# Tuning a nanobody against a Crp-type helix-turn-helix domain

The target is an HTH Crp-type domain-containing protein from Gammaproteobacteria, and the sequence may cover just one of its domains. The site is mostly helical, with a few loop residues.

Target sequence: MGNEIAKDQQIHTLLSSYTAEELTASFLLGLSSRYARLSLSPTRFLLPMTRGDIGEYLGLTVETVSRIFTPLQKIGLTSVTNRKIELLDIQNLREIISST

Starting nanobody: QVQLQESGGGLVQAGGSLRLSCAASGSTVSRYMTTWYRQAPGKQREWVATMLSSGFTAYASSVEGRFTLSRDNAKNTVYLQMNSLKPEDTAVYYCNLNRRRSDYWGQGTQVTVSS

Predicted complex (target, then binder):
Amino acid sequence: MGNEIAKDQQIHTLLSSYTAEELTASFLLGLSSRYARLSLSPTRFLLPMTRGDIGEYLGLTVETVSRIFTPLQKIGLTSVTNRKIELLDIQNLREIISST
Amino acid sequence: QVQLQESGGGLVQAGGSLRLSCAASGSTVSRYMTTWYRQAPGKQREWVATMLSSGFTAYASSVEGRFTLSRDNAKNTVYLQMNSLKPEDTAVYYCNLNRRRSDYWGQGTQVTVSS
């Protein structure tokens, strides 16, 4: 599940140019693509890891990850309940990555 | 080293307005996610609003429609415009700049809304 996502994130991390929200959006979109390839829901899935695990994976503190999920949920791009995540607006999640 | 200076707090009557400023030095404010928090006496710190470095903004339900974030890159400052203030908005307001592993806080600025 994580190899292609990890490779992409390592490139972004090594460049040190990407923001925390870009890294997080790329992570969520990568999971979405993975689930789609498995013929599972690309928009409703369980996060396979804690916020702290996501932070270690992306090179972010757990506080940074939590600070990003709050506004993403509030502006309607995601919804998170008991580790179930819904990607409500994949197009605008992609815009976060490309708006740099 | 990034440093933050918050300003704009004070005493205001209910229904009034204040504009808080979070001025950054040592780095460009647009590289950071900017978050305002507030803490009233005896209460836990409450999230108020966030501007992502991309410019997207989000607000807590208690302030949505009344508070507005903006950024002036020339002055390296993020603003929180607070309109239609209520006594329950009384708190110390803190600005936080965050980028990946960097986490910077201002000193806080007191906002007091009298009834």

The site spans stretches around the target's Glu21, Arg67 and Ile96. Numbering runs sequentially along each chain rather than following an antibody scheme. All structures and effects on binding here are computed, not measured. Each mutant is built on and compared with the working design, the best so far.

## 1. R31S/R100S

The starting nanobody has no reliable docking position, so its Arg31 (CDR1) and Arg100 (CDR3) have no known partners. Replacing both with serine gives a predicted loss in affinity. The mutant also fails to settle, leaving no contacts to explain why.

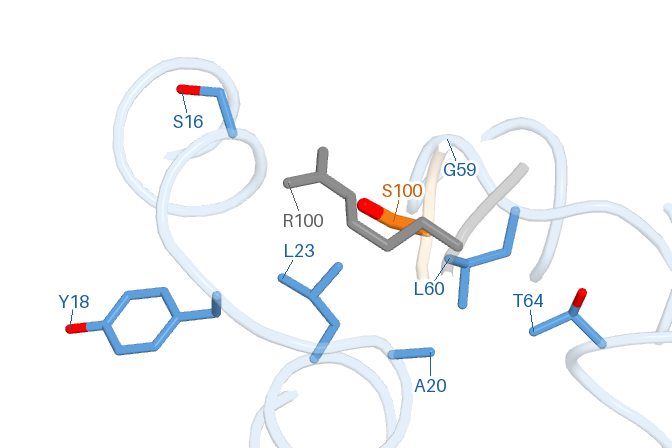
R100S near target Ser16, Tyr18 and Leu60, with the old side chain gray, the new one orange and target residues blue. Here and below, any dashes link polar atoms that lie close in one sampled model; some don't hold up in repeat predictions, and the text doesn't count them.

## 2. S53N/S54P

Ser53 and Ser54, in CDR2, likewise have no established contacts. With asparagine and proline there, the mutant is predicted to perform worse than the working design. Its placement stays uncertain, and so does the reason.

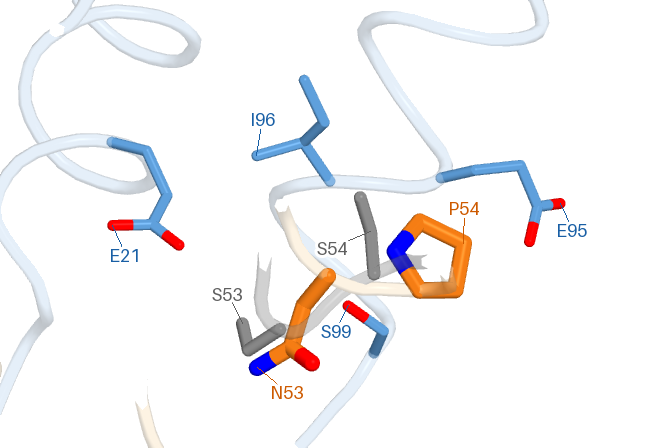
S53N/S54P near target Glu21 and Ile96, with the old binder laid onto the new pose.

## 3. S54K/N98D

Neither Ser54 nor CDR3's Asn98 has a defined partner yet. This pair is predicted to enhance affinity, and both changes enter the working design.

A credible complex now appears. Lys54 forms a salt bridge with the target's Glu22 and hydrogen-bonds to its Ser98 backbone. Asp98 pairs with the target's Arg67 and hydrogen-bonds to its Thr64. Matching charges at two separate spots probably anchors the nanobody, though the credit cannot be divided.

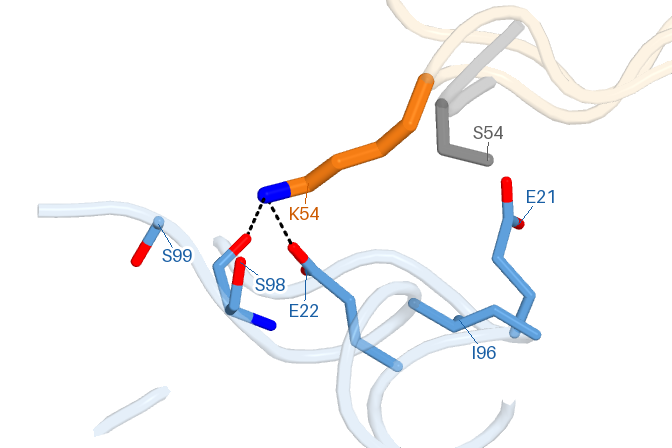
S54K with target Glu21, Glu22 and Ser98.

## 4. L52N/R100S

Leu52 in CDR2 rests against the target's Glu21. Arg100 hydrogen-bonds to the target backbone at Ser16 and Tyr18 and touches Leu60. The model shows a large loss in affinity, with no dependable binding mode left. Losing leucine's nonpolar surface, arginine's reach or both could be responsible.

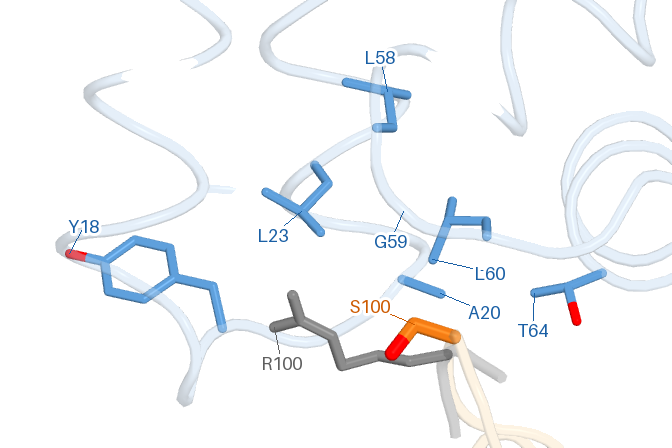
R100S near target Tyr18, Leu60 and Thr64, with the mutant laid onto the earlier design's pose.

## 5. S53T/R100G

Ser53 hydrogen-bonds to the target's Glu21 through both backbone and side chain, while Arg100 reaches toward its Ser16 and Tyr18. This mutant is predicted to outperform the working design and replaces it.

Thr53 keeps both bonds and adds packing against Glu21. Gly100 retains a backbone bond to the target's Thr64 and gains one to its Thr61 backbone, perhaps because glycine lets the loop lie closer. Lys54 gives up its bond to target Ser98.

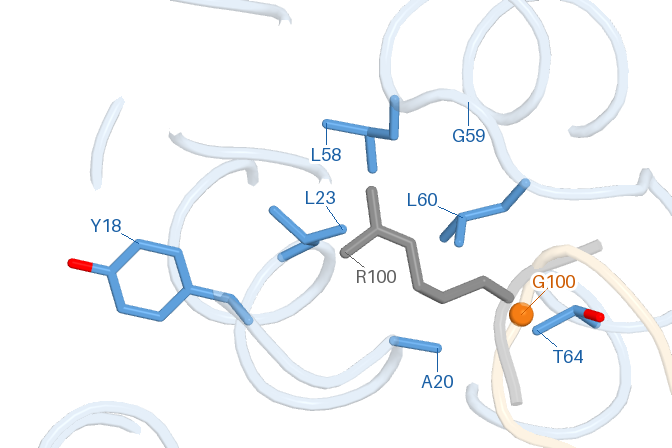
R100G with target Tyr18, Leu60 and Thr64.

## 6. L52W/T57L

Leu52 contacts only the target's Glu21, and Thr57, also in CDR2, grazes its Ile75. The pair is predicted to raise affinity, and both changes are carried forward.

Trp52 spreads across the target's Glu21, Ile68, Pro71, Leu72 and Ile96, while Leu57 makes no lasting contact. The broad indole ring filling a largely hydrophobic patch is the likelier explanation, although it is not tested alone.

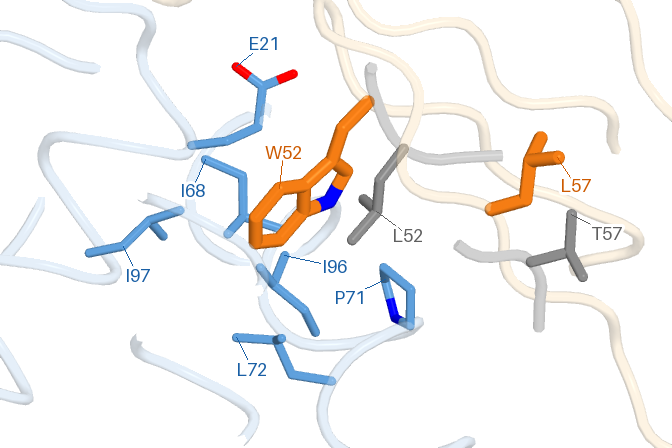
L52W/T57L with target Glu21, Ile68, Pro71, Leu72 and Ile96.

## 7. T50D/A58V

Thr50 and Ala58, both in CDR2, sit against the target's Pro71. The predicted result is a steep drop in affinity, and the docking becomes unreliable. A carboxylate is probably costly beside proline's nonpolar ring, and valine may crowd it.

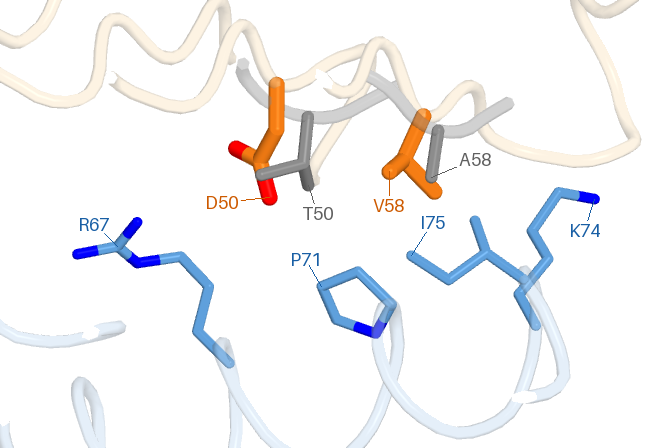
T50D/A58V with target Arg67, Pro71, Lys74 and Ile75.

## 8. W52H/D98L

Trp52 covers the hydrophobic patch, and Asp98 holds the target's Arg67 and Thr64. This mutant is predicted to perform far worse than the working design, with no convincing placement. Histidine is smaller and more polar than tryptophan, and leucine cannot form a salt bridge, so two anchors may fail together.

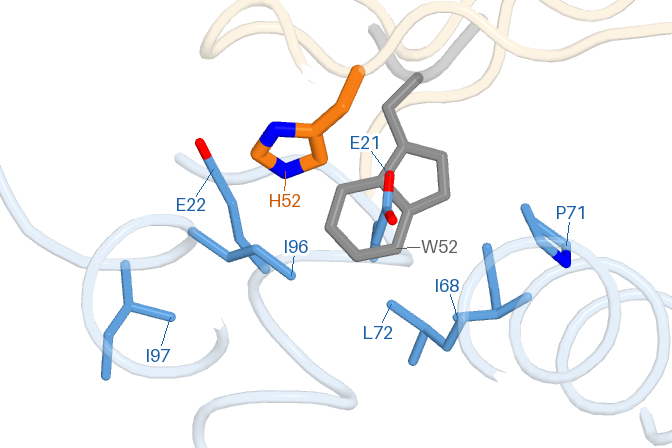
W52H with target Ile68, Pro71, Leu72 and Ile96.

## 9. N96G/D98E

Asn96 in CDR3 hydrogen-bonds to the target's Arg67, which is also Asp98's salt-bridge partner. The pair is predicted to lower affinity sharply, and the complex loses definition. Glycine removes a bonding group, while glutamate keeps the charge but may carry it too far out.

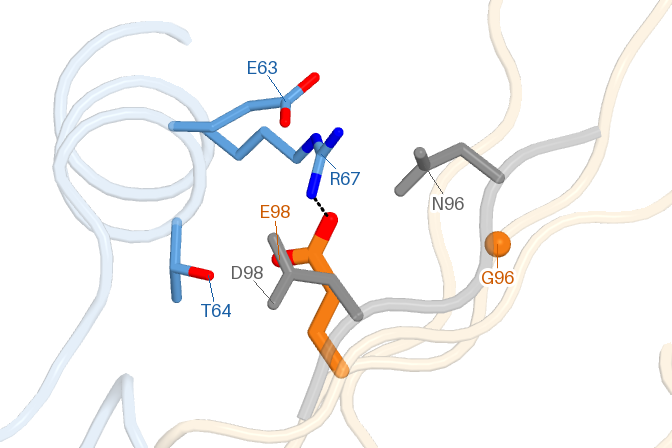
N96G/D98E with target Glu63, Thr64 and Arg67.

## 10. T50V/K54S

Thr50 touches the target's Pro71. Lys54 lies along the target's Thr19 and Thr100 and pairs with its Glu22. The model gives a loss in affinity. Val50 still meets Pro71, but Ser54 only brushes the target's Ile96 and Ser99, making the missing salt bridge the main suspect.

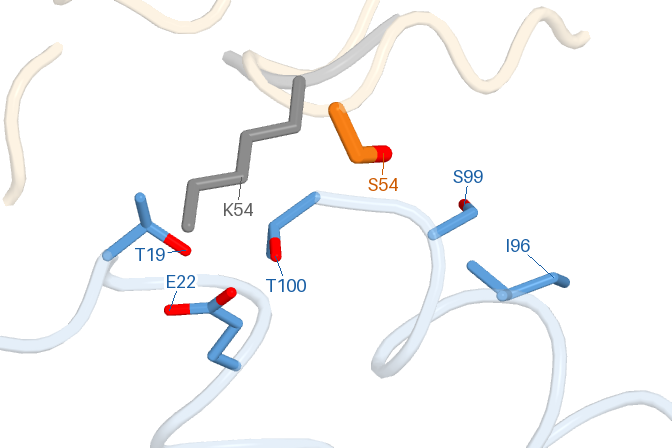
K54S with target Thr19, Glu22, Ile96 and Ser99.

## 11. W52F/T53S

Trp52 fills the hydrophobic patch, while Thr53 bonds to the target's Glu21 and touches its Thr19. The mutant is expected to bind less well than the working design. Phe52 reaches only Glu21 and Pro71, and Ser53 keeps its hydrogen bonds but loses Thr19. The smaller side chains seem to leave the surface underfilled.

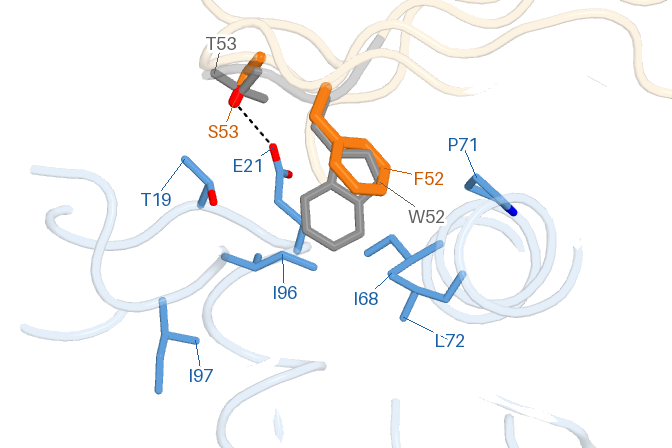
W52F/T53S with target Thr19, Glu21, Ile68 and Pro71.

## 12. K54T/A58I

Lys54 pairs with the target's Glu22, and Ala58 touches its Pro71. These changes are predicted to weaken binding greatly.

Thr54 hardly reaches Glu22. Ile58 adds contact with the target's Ile75, but the nanobody's Thr50 leaves Pro71 and its framework Glu64 loses a salt bridge to target Lys74. Extra bulk may push this edge away, compounding the lost charge.

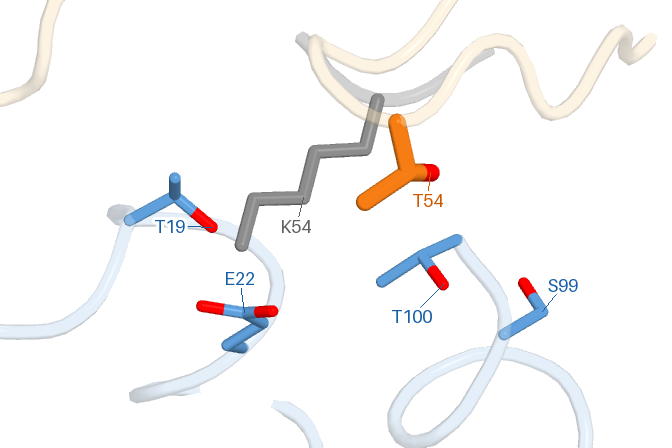
K54T with target Thr19, Glu22, Ser99 and Thr100.

## 13. W52Y/D103W

Trp52 occupies the hydrophobic patch, and CDR3's Asp103 forms another salt bridge to the target's Arg67. The prediction is a large loss in affinity.

Tyr52 retains tryptophan's partners and adds a bond to the target's Ile68 backbone. Trp103 leans on Arg67 without pairing its charge, and framework Tyr37 loses its hydrogen bond to that arginine. This points toward position 103, without clearing the tyrosine.

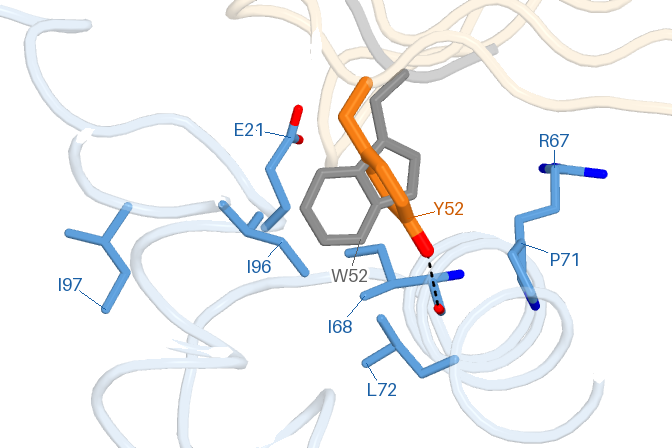
W52Y with target Glu21, Ile68, Pro71 and Leu72.

## 14. K54H/N96H

Lys54 pairs with the target's Glu22, and Asn96 bonds to its Arg67. The double histidine mutant is predicted to fall short of the working design. His54 offers Glu22 a hydrogen bond instead of a salt bridge, and His96 touches Arg67 without bonding. Both polar links appear weakened.

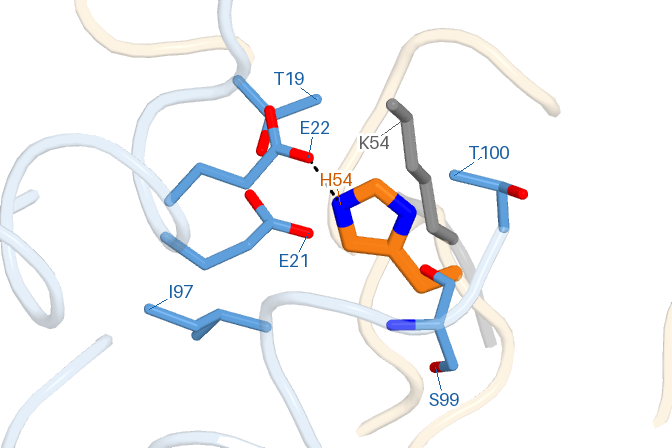
K54H with target Thr19, Glu22 and Thr100.

## 15. K54Y/G100H

Lys54 supplies the salt bridge to target Glu22, while Gly100 bonds through its backbone to target Thr61 and Thr64. The pair is predicted to be strongly affinity-lowering.

Tyr54 hydrogen-bonds to Glu22, and His100 gains contacts with the target's Leu15, Tyr18, Thr19, Ala20 and Leu60. These apparently cannot make up for losing the salt bridge and the Thr61 bond.

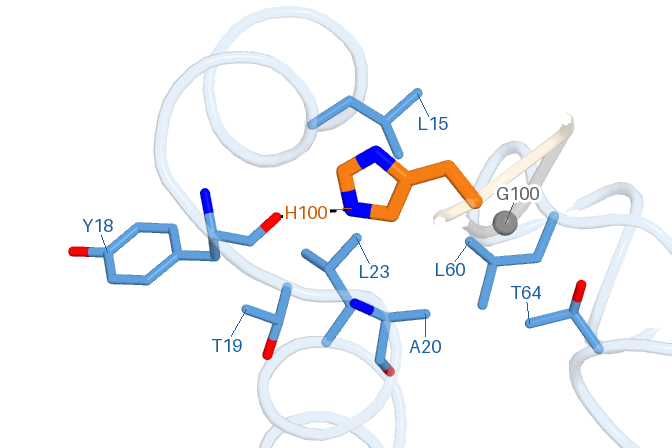
G100H with target Leu15, Tyr18, Thr19, Ala20 and Leu60.

## 16. F56E/G100E

Phe56 in CDR2 nestles against the target's Ile75 and Ile96, and Gly100 lies against its Thr61. Predicted affinity falls heavily, and no clear binding mode survives. A charge between isoleucines is probably unfavorable, and Glu100 may disturb the close backbone approach.

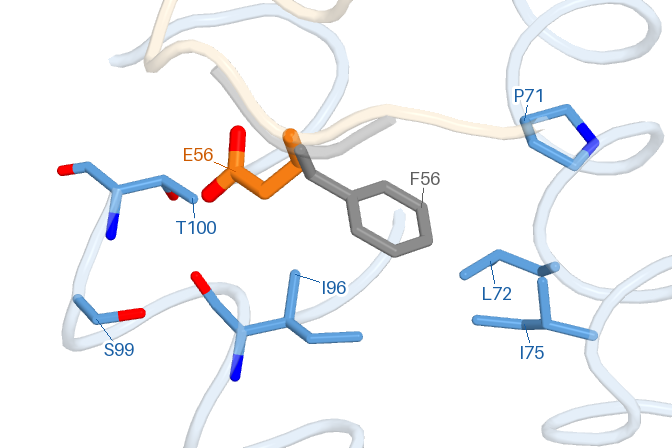
F56E near target Ile75 and Ile96, with the mutant laid onto the earlier design's pose.

## 17. M33E/G100T

Met33 in CDR1 touches the target's Glu21, Arg67 and Ile68, while Gly100 bonds to its Thr61 and Thr64. The mutant is predicted to bind far worse than the working design and has no trustworthy placement. Glu33 could be repelled by Glu21, and branched threonine may not fit where glycine does.

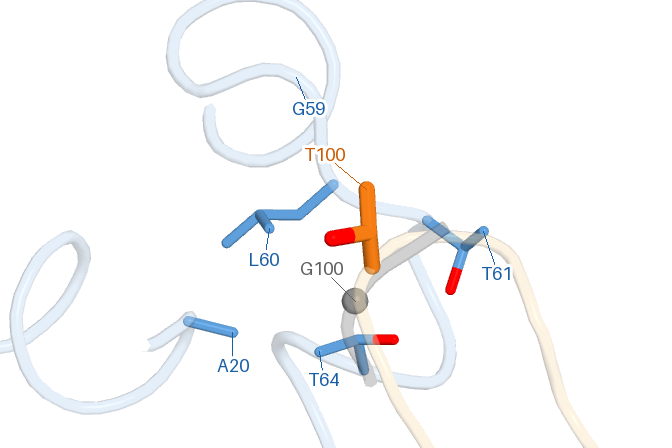
G100T near target Leu60, Thr61 and Thr64, with the mutant laid onto the earlier design's pose.

## 18. Y59F/N96A

Tyr59 in CDR2 bonds through its backbone to the target's Lys74, and Asn96 bonds to its Arg67. The pair is predicted to reduce affinity. Phe59 preserves the backbone bond, whereas Ala96 scarcely reaches Arg67, suggesting that the asparagine is what is missed.

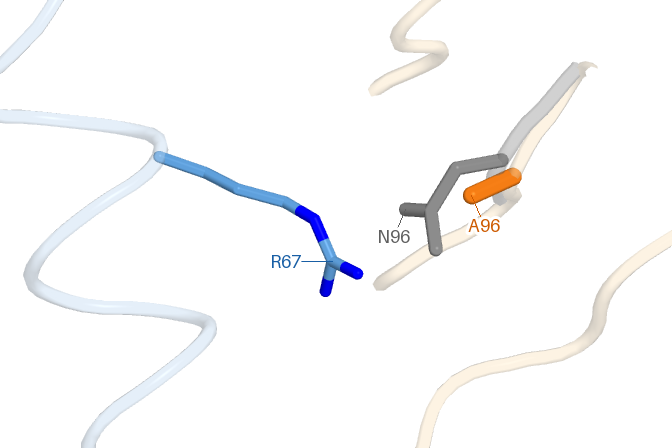
N96A with target Arg67.

## 19. W52F/D98E

Trp52 covers the hydrophobic patch, and Asp98 grips the target's Arg67 and Thr64. Although both changes are conservative, the predicted loss in affinity is large and the docking turns uncertain. Phe52 still docked in mutant 11, whereas both Glu98 mutants fail to, hinting that aspartate's length matters.

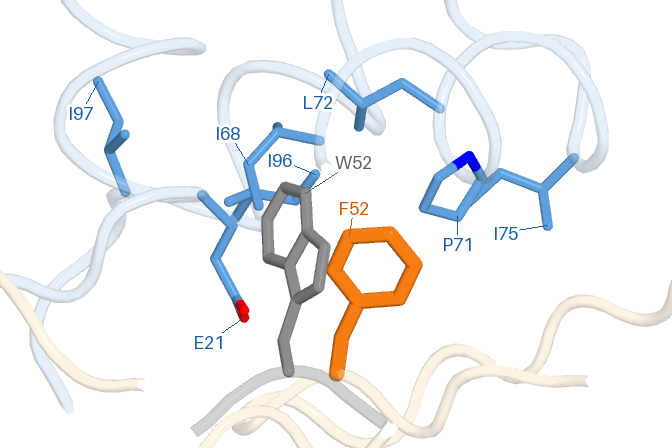
W52F with target Glu21, Ile68, Pro71, Leu72 and Ile96.

## What this target wants

The best design is mutant 6, carrying L52W/S53T/S54K/T57L/N98D/R100G. It is predicted to bind far better than the start, with moderate confidence in the modelled interface.

Final nanobody: QVQLQESGGGLVQAGGSLRLSCAASGSTVSRYMTTWYRQAPGKQREWVATMWTKGFLAYASSVEGRFTLSRDNAKNTVYLQMNSLKPEDTAVYYCNLDRGRSDYWGQGTQVTVSS

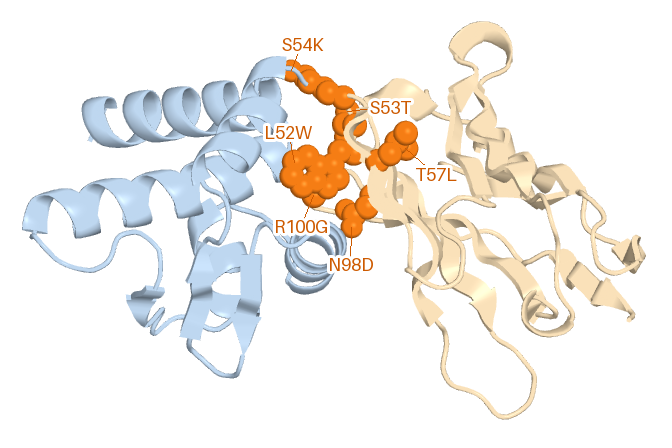
The final complex, with the target pale blue, the nanobody pale orange and side chains that differ from the start as orange spheres.

Because every mutant pairs two changes, preferences at single positions are inferences. In CDR2, the predictions favor a broad aromatic, Trp52, over the target's Ile68, Pro71, Leu72 and Ile96, with Phe56 against its Ile75. They also favor Thr53 bonding to target Glu21, a positive Lys54 facing target Glu22, and compact, uncharged residues at 50 and 58.

Around the target's Arg67, they favor a polar cluster of the nanobody's Tyr37, Asn96, Asp98 and Asp103, with Gly100 letting the CDR3 backbone meet target Thr61 and Thr64.

The models argue against acids at nanobody positions 33, 50 and 56, a smaller side chain at 52, a longer acid at 98, added bulk at 58 or 100, and trading salt bridges for extra packing.